# Reading the interface between a minibinder and catalase

A tryptophan, with its broad indole ring, stands out on a helical surface of our target, a catalase from the Terrabacteria group. Around it lie other aromatic side chains, leucines and several positively charged residues.

Target sequence: MDFWGHLKTVNHHRALVRKYCFRLGLYWQGLTHDLSKYSPVEFWAGVKYFQGDHSPNDAQRKARGYSASWMHHKGRNRHHFEFWTDYGPEGIQGVEMPAKYVAEMFCDRLAASKVYRGADFDPGDPYKFFLRGRDKRLLLHPATSALLETILVKLRDEGEDAAFDYIRREVLKKKA

Starting minibinder, 66 residues: QSEREMRKMFNAPEAKAAVIEYMRATKRYGNLEEFKQFLINSKEFQEAFGYSESELRRLVREFEEQ

Computed backbone of the complex, before any changes:
């Protein structure tokens, strides 16, 4: 249990995502990113299950069989592909995420990778993480997966400047 | 709920400092003009932070005159 550790972690992560979102012209998305983490359900779970080096939601899930914090979070945050799910012919299926939310998802994953890896961060780390979890993301729509993969590969091969320029021009279709 | 959380994060003195910092950052990124239009046109931002459009136009002018 660590109140200040969790608060600092949330604030630091949100600040980094906001910076990346602003670079993409996603101003309101950057300002409002993860505000639900301050709600009682999510915040106190984060304090109670604080780990410092990985998600408190995983610890809550281990202790309780599911994460109420995560369930609350994914239902209020459109930058998670789990928000974009609906009924389909074979049960619950993924729906394609709008491009602006794929872009915010990328910012979120880059920020998380930077915080987790610290000085050891490598531009290939977000793609390595994407590959590790691929078989577990059954509800990630194929078109969303393909777009995210394209961006992560560009980050790995060409660096941040190239990835952000690509997102602005080709994913968000911004002029200039 | 999100509006309450936003207000807890920003009070009036810190909100002004934050907007100035955001204009500096977007100037470095090369999208300052787009951000100025966001400030002036976003009702969500204006309502959440307690700014009128005219107050934001004045803040933008002050930033530009430095």
């Amino acid at each position: 249990m660590d109140f200040w550790g969790h608060l600092k972690t949330v604030n630091h992560h949100r600040a980094l995502v906001r910076k990346y979102c602003f670079r993409l012209g996603l101003y309101w998305q950057g300002l409002t990113h993860d505000l639900s983490k301050y709600s009682p359900v999510e915040f106190w779970a984060g304090v109670k299950y604080f780990q410092g080096d990985h998600s408190p939601n995983d610890a809550q899930r281990k202790a309780r069989g599911y994460s109420a914090s995560w369930m609350h979070h994914k239902g209020r945050n459109r930058h998670h592909f789990e928000f974009w799910t609906d009924y389909g012919p074979e049960g619950i299926q993924g729906v394609e995420m709008p491009a602006k939310y794929v872009a915010e998802m990328f910012c979120d994953r880059l920020a998380a990778s930077k915080v987790y890896r610290g000085a050891d961060f490598d531009p290939g780390d977000p793609y390595k993480f994407f590959l590790r979890g691929r078989d577990k993301r059954l509800l990630l729509h194929p078109a969303t997966s393909a777009l995210l993969e394209t961006i992560l590969v560009k980050l790995r091969d060409e660096g941040e400047d190239a990835a952000f320029d690509y997102i602005r021009r080709e994913v968000l279709k911004k002029k200039a | 709920q999100s509006e309450r959380e936003m207000r807890k994060m920003f009070n009036a003195p810190e909100a002004k400092a934050a907007v100035i910092e955001y204009m500096r950052a977007t100037k470095r990124y090369g999208n300052l003009e787009e951000f100025k239009q966001f400030l002036i046109n976003s009702k969500e931002f204006q309502e959440a932070f307690g700014y009128s459009e005219s107050e934001l136009r004045r803040l933008v002018r002050e930033f530009e005159e430095q």

That tryptophan is the target's W28. At the start, binder residues F38, E44 and F45 rest against it, while the binder's Y22 and F35 meet the target's F22. All structures and outcomes here are computed by a model, so they are plausible predictions that no measurement has checked. Each trial makes one substitution in the incumbent, the best design so far, and is judged against it.

## Helices 1 and 2 and the following loop

Problem: What happens with E to A at position 3, in the binder's first helix?

Solution: Predicted binding is far weaker, and the starting design stays. E3 has no steady contact with the target, yet the alanine variant cannot be placed reliably. The contacts do not explain this result.

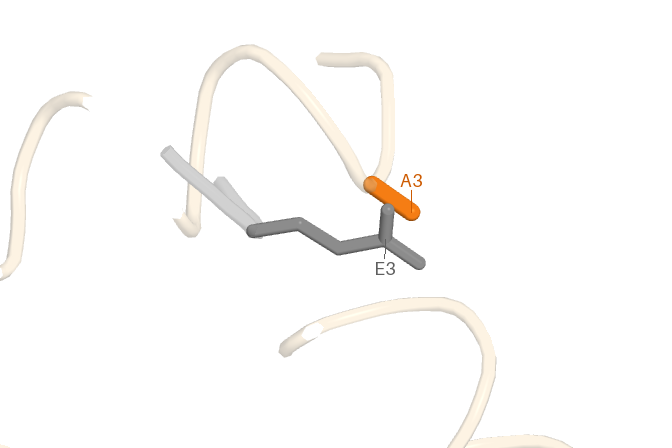
E to A at position 3, with the old side chain gray and the new one orange; target residues, blue in close-ups, are too distant to appear here. Here and below, any dashes link polar atoms that lie close in one sampled model; the text counts only contacts that most of the models share.

Problem: How does the binder fare with A to E at position 25, in helix 2?

Solution: Predicted binding becomes far stronger, making this variant the incumbent. Alanine has no lasting partner, whereas the longer, negatively charged glutamate forms a salt bridge with the target's R18. The binder's Y22 loses its hydrogen bond to that arginine, but the charge pair seems to more than repay the loss.

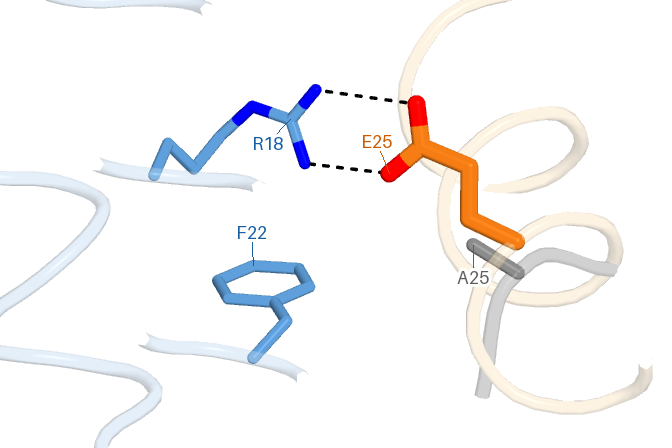
A to E at position 25, beside target residues R18 and F22.

Problem: Further along helix 2, what comes of Y to H at position 29?

Solution: The incumbent stays, because predicted binding is much weaker. Tyrosine lies against the target's R23, which histidine only grazes. The smaller ring probably offers too little surface to the long arginine side chain.

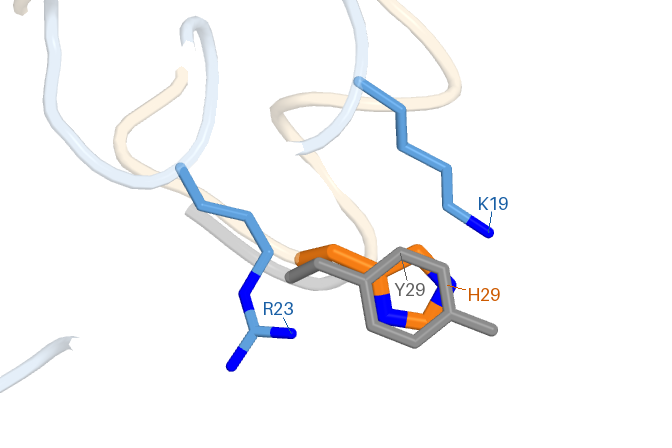
Y to H at position 29, with the target's K19 and R23.

Problem: In the loop after helix 2, what does N to Y at position 31 do?

Solution: It makes predicted binding far weaker and is dropped. The asparagine brushes the target's Y27, R168 and A176, while the tyrosine variant has no dependable placement. A bulky ring may crowd this corner, or the loop may need a backbone shape that asparagine adopts more easily.

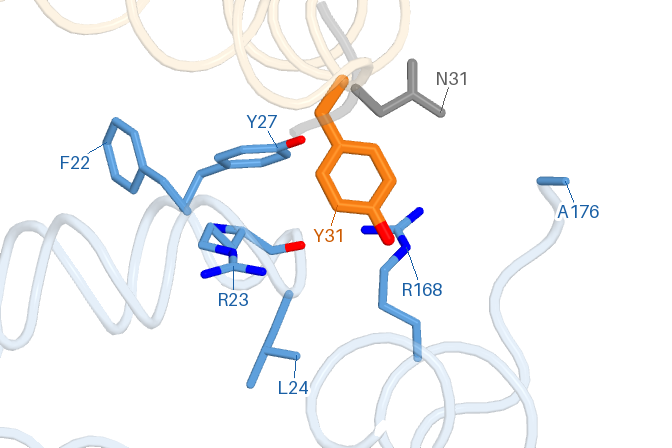
N to Y at position 31, overlaid on the earlier design's pose near target residues including F22, Y27, R168 and A176.

## The face of helix 3

Problem: What should we expect from F to T at position 38, in helix 3?

Solution: Predicted binding is much weaker, so phenylalanine stays. Its ring spans the target's Y27, W28 and L31, and with threonine the model finds no convincing complex. A short, partly polar side chain presumably leaves that hydrophobic patch poorly covered.

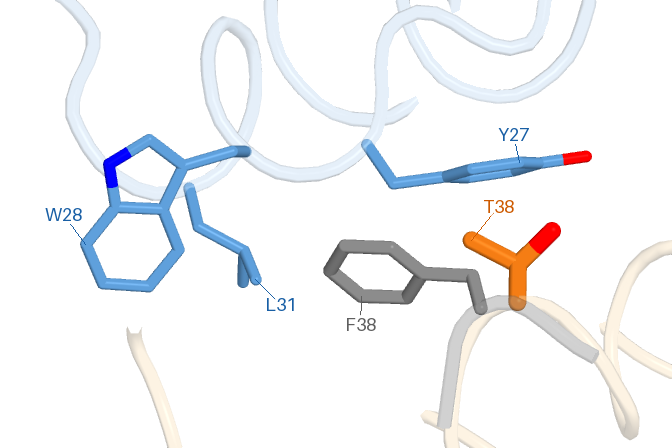
F to T at position 38, laid onto the earlier pose beside the target's Y27, W28 and L31.

Problem: And how does F to I at position 38 compare with the incumbent?

Solution: This too gives far weaker predicted binding and is set aside. Packing on the same patch gives way to an uncertain placement. Since isoleucine is thoroughly nonpolar, the size and flat shape of the ring appear to matter as well as its hydrophobicity.

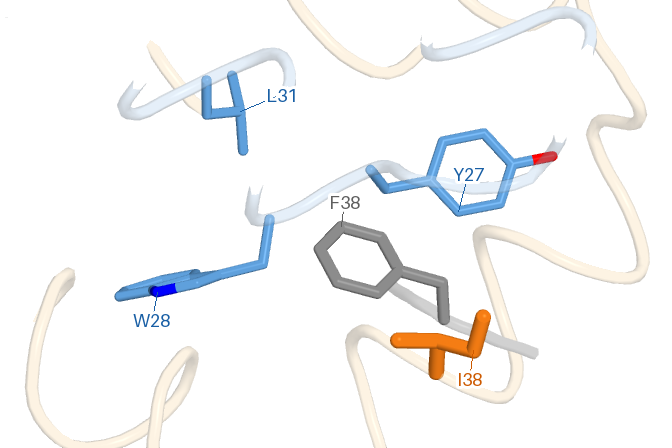
F to I at position 38, with target residues Y27, W28 and L31.

Problem: What follows from F to D at position 38?

Solution: The incumbent holds, with predicted binding far weaker for the variant. No reliable arrangement replaces the ring's contacts. Aspartate is small and costly to strip of water, which likely makes it a poor neighbour for the target's tryptophan and leucine.

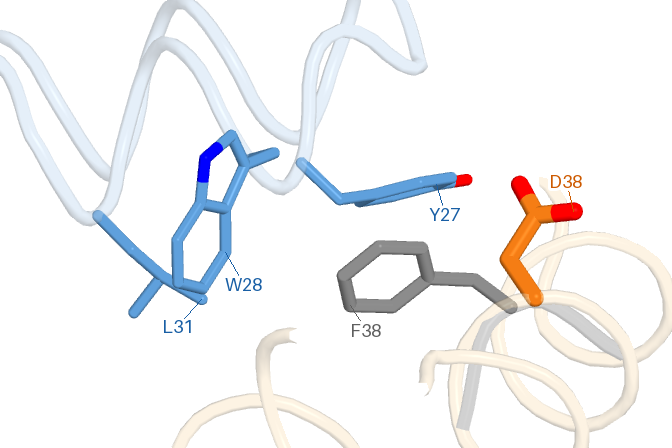
F to D at position 38, superimposed on the earlier pose by the target's Y27, W28 and L31.

Problem: One helical turn back, what is the effect of E to K at position 34?

Solution: Much weaker predicted binding rules out the lysine. The glutamate lies against the target's Y27, hydrogen bonds to it and forms a salt bridge with the target's R168. With lysine, the binder has no settled position, plausibly because a positive charge now faces a positive part of the target.

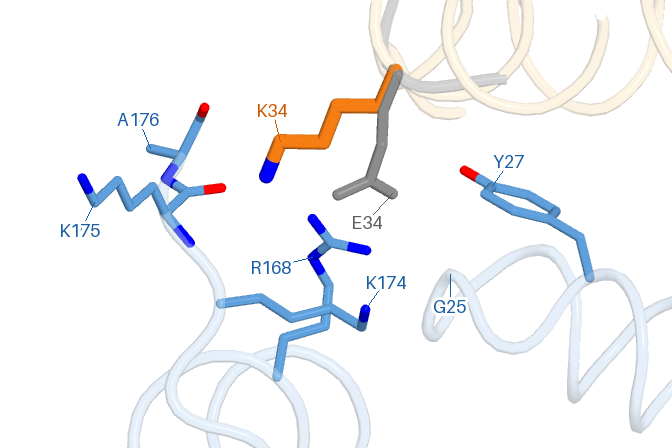
E to K at position 34, shown on the earlier pose with target residues including Y27, R168 and K174.

Problem: Where does E to F at position 34 leave the design?

Solution: Predicted binding is far weaker, and glutamate is retained. The model cannot place this variant with confidence. Phenylalanine could in principle pack against the target's Y27, but it supplies neither the hydrogen bond nor the salt bridge, suggesting that repulsion is only part of the lysine's trouble.

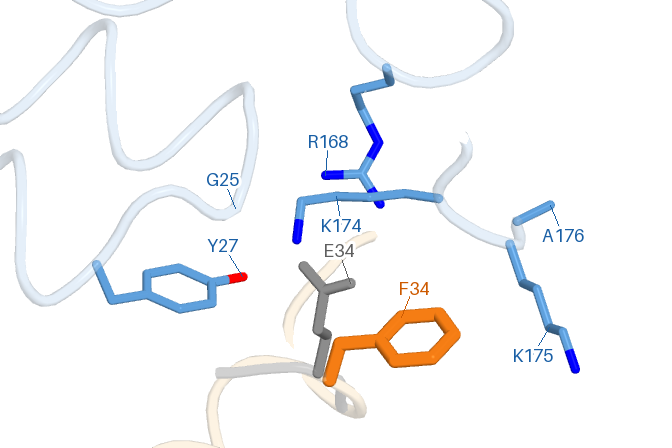
E to F at position 34, overlaid on the earlier pose near the target's Y27, R168 and K174.

Problem: What about E to Y at position 34?

Solution: The variant shows much weaker predicted binding and is not kept. Tyrosine can form hydrogen bonds, yet no trustworthy complex emerges to replace the glutamate's contacts. Taken together, these substitutions suggest that the target's Y27 and R168 prefer a compact, acidic partner.

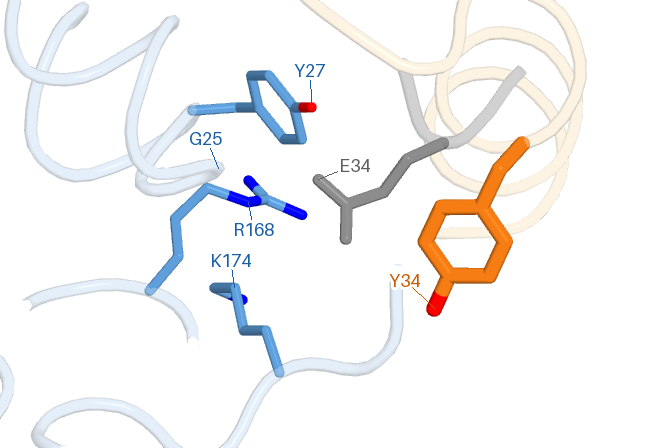
E to Y at position 34, set on the earlier pose with target residues G25, Y27, R168 and K174.

## The amino terminus and helix 2

Problem: At the beginning of helix 1, what does S to P at position 2 bring?

Solution: Predicted binding is stronger, and P2 joins E25 in the incumbent. Serine makes no steady contact, while proline lightly touches the target's W28, T32 and L35. The binder's E3 now rests on W28 too, although its Y29 stops packing against the target's R23. Proline often suits the first turn of a helix and may help position this end.

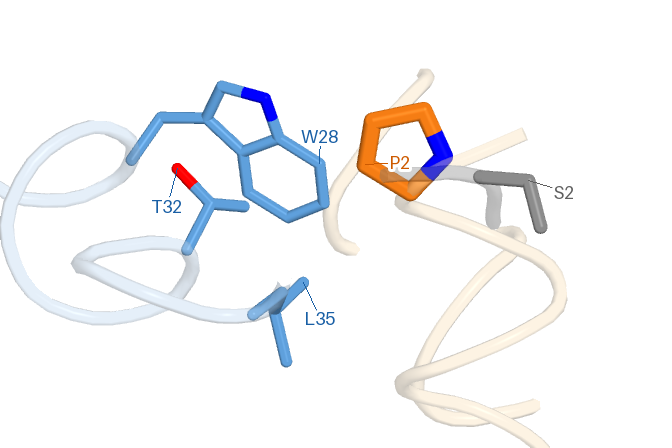
S to P at position 2, with the target's W28, T32 and L35.

Problem: How does K to R at position 27, in helix 2, turn out?

Solution: Predicted binding is weaker, so lysine remains. Both side chains are positive, and neither contacts the target consistently. The interface offers no clear reason for the difference.

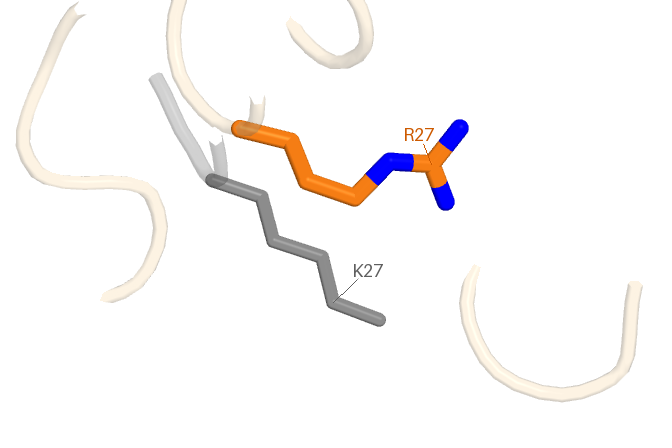
K to R at position 27, with no target residue near enough to draw.

Problem: What does E to A at position 3 do in the present incumbent?

Solution: This time predicted binding is stronger, and A3 is carried forward. Alanine packs against the target's W28, as glutamate does in the P2 design, and the binder's M6 gains contact with that ring. A small, helix-friendly side chain may let helix 1 settle closer. The same substitution does badly in the starting design, so its effect depends on context, though these trials cannot separate the roles of P2 and E25.

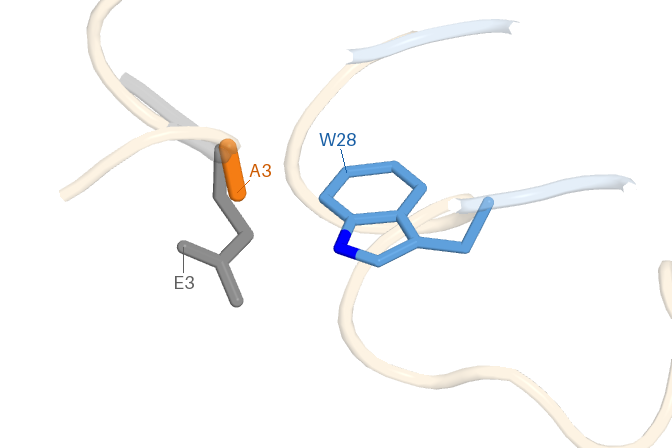
E to A at position 3, next to the target's W28.

## Side chains of helices 3 and 2

Problem: Back in helix 3, what results from F to Y at position 38?

Solution: Predicted binding is about the same, and the incumbent keeps F38. Tyrosine maintains packing with the target's Y27 but not with W28 or L31. Elsewhere, binder M9 meets the target's own Y38, binder Y29 regains target R23, and binder E34 forms a salt bridge with target K174. These gains may offset the loss, and retaining an aromatic ring probably helps.

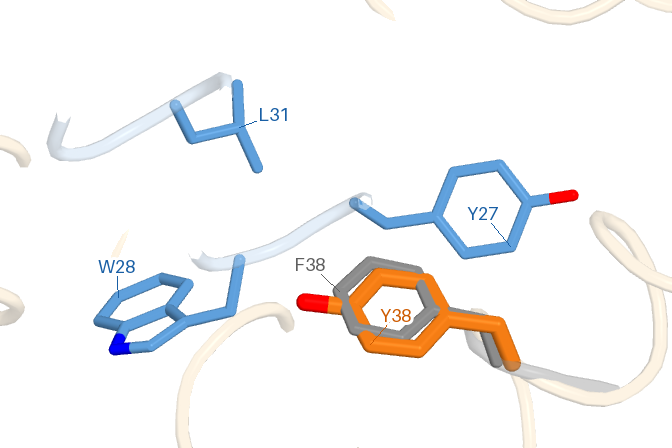
F to Y at position 38, among target residues Y27, W28 and L31.

Problem: In the same helix, how does the design respond to F to I at position 35?

Solution: Predicted binding turns far weaker, and the substitution is discarded. Phenylalanine sits against the target's F22 and Y27, whereas the isoleucine variant finds no assured placement. A shorter, branched side chain probably cannot cover both rings.

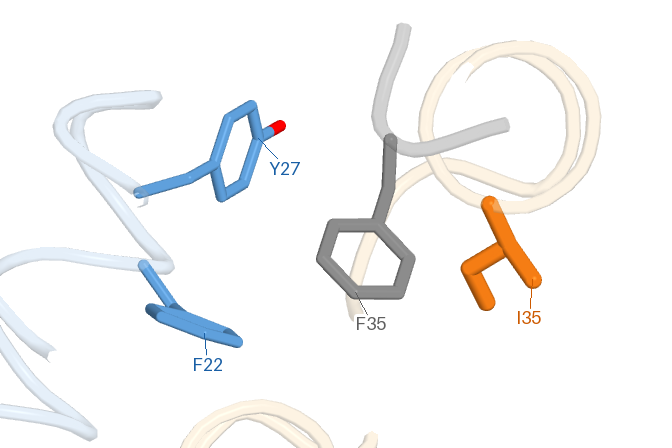
F to I at position 35, laid onto the earlier pose beside the target's F22 and Y27.

Problem: What happens with E to D at position 34?

Solution: There is little change in predicted binding, so E34 stays. Aspartate preserves the hydrogen bond and packing with the target's Y27 but loses the salt bridge to R168. Meanwhile, binder M9 gains contact with target Y38, and binder F35 gains a backbone hydrogen bond to target Y27. A carboxylate beside Y27 may therefore matter more than that particular salt bridge.

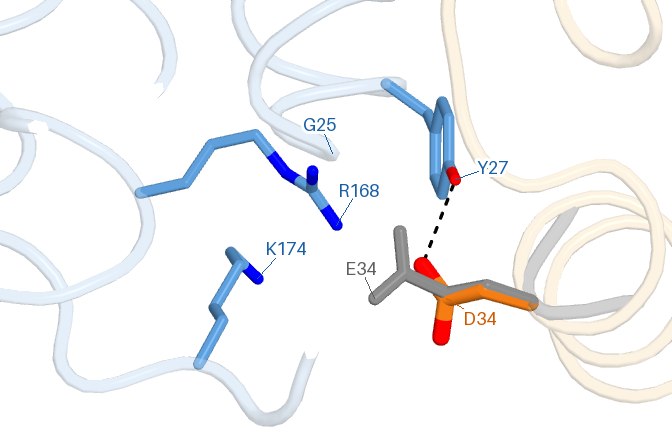
E to D at position 34, with the target's G25, Y27, R168 and K174.

Problem: In helix 2, what is the effect of M to R at position 23?

Solution: The result is far weaker predicted binding, and the incumbent stands. Methionine has no steady target contact, and the arginine variant cannot be positioned reliably, so direct contacts give no explanation. One possibility is that the new charge disturbs the binder's own fold.

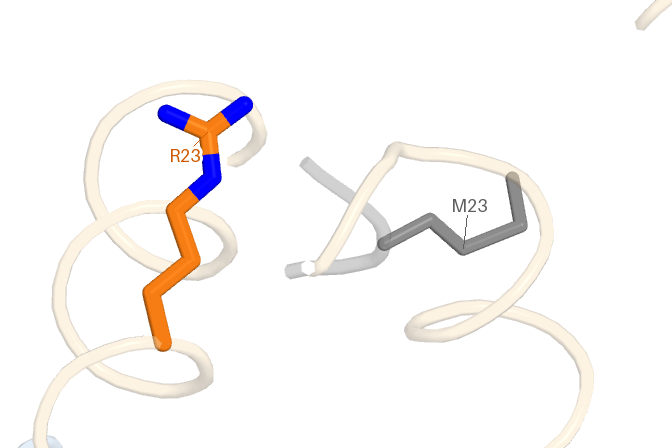
M to R at position 23, overlaid on the earlier pose, with no target residue within drawing range.

## The whole interface

The best design overall combines S to P at position 2, E to A at position 3 and A to E at position 25. Its predicted binding is far stronger than that of the starting design, and its interface is modelled with confidence.

Final sequence: QPAREMRKMFNAPEAKAAVIEYMRETKRYGNLEEFKQFLINSKEFQEAFGYSESELRRLVREFEEQ

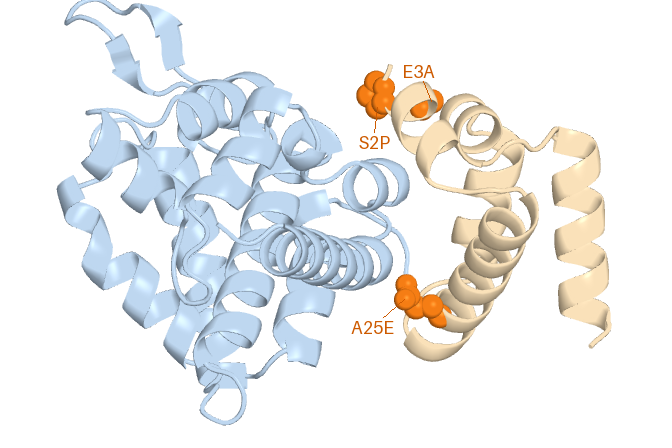
The final complex, with the target pale blue, the binder pale orange and the side chains that differ from the start as orange spheres.

What, then, does this target want? The predictions favor aromatic rings at binder positions 35 and 38, covering the target's F22, Y27, W28 and L31. Phenylalanine serves at both, and tyrosine does about as well at 38. The binder's M6, Y22, E44, F45, A48 and F49 extend the packing, although no trial varies them.

Around that patch, the predictions favor acidic side chains: glutamate at binder position 25 for the target's R18, and glutamate or aspartate at 34 for the target's Y27. Near the target's W28, they favor proline at binder position 2 and, with P2 and E25 present, alanine at 3.

The modelled results argue against giving up the rings at binder positions 35 and 38, placing a positive or aromatic side chain at 34, or using histidine at 29 or tyrosine at 31. They also favor keeping the binder's M23 and K27 over arginine, even though neither has a steady contact with the target.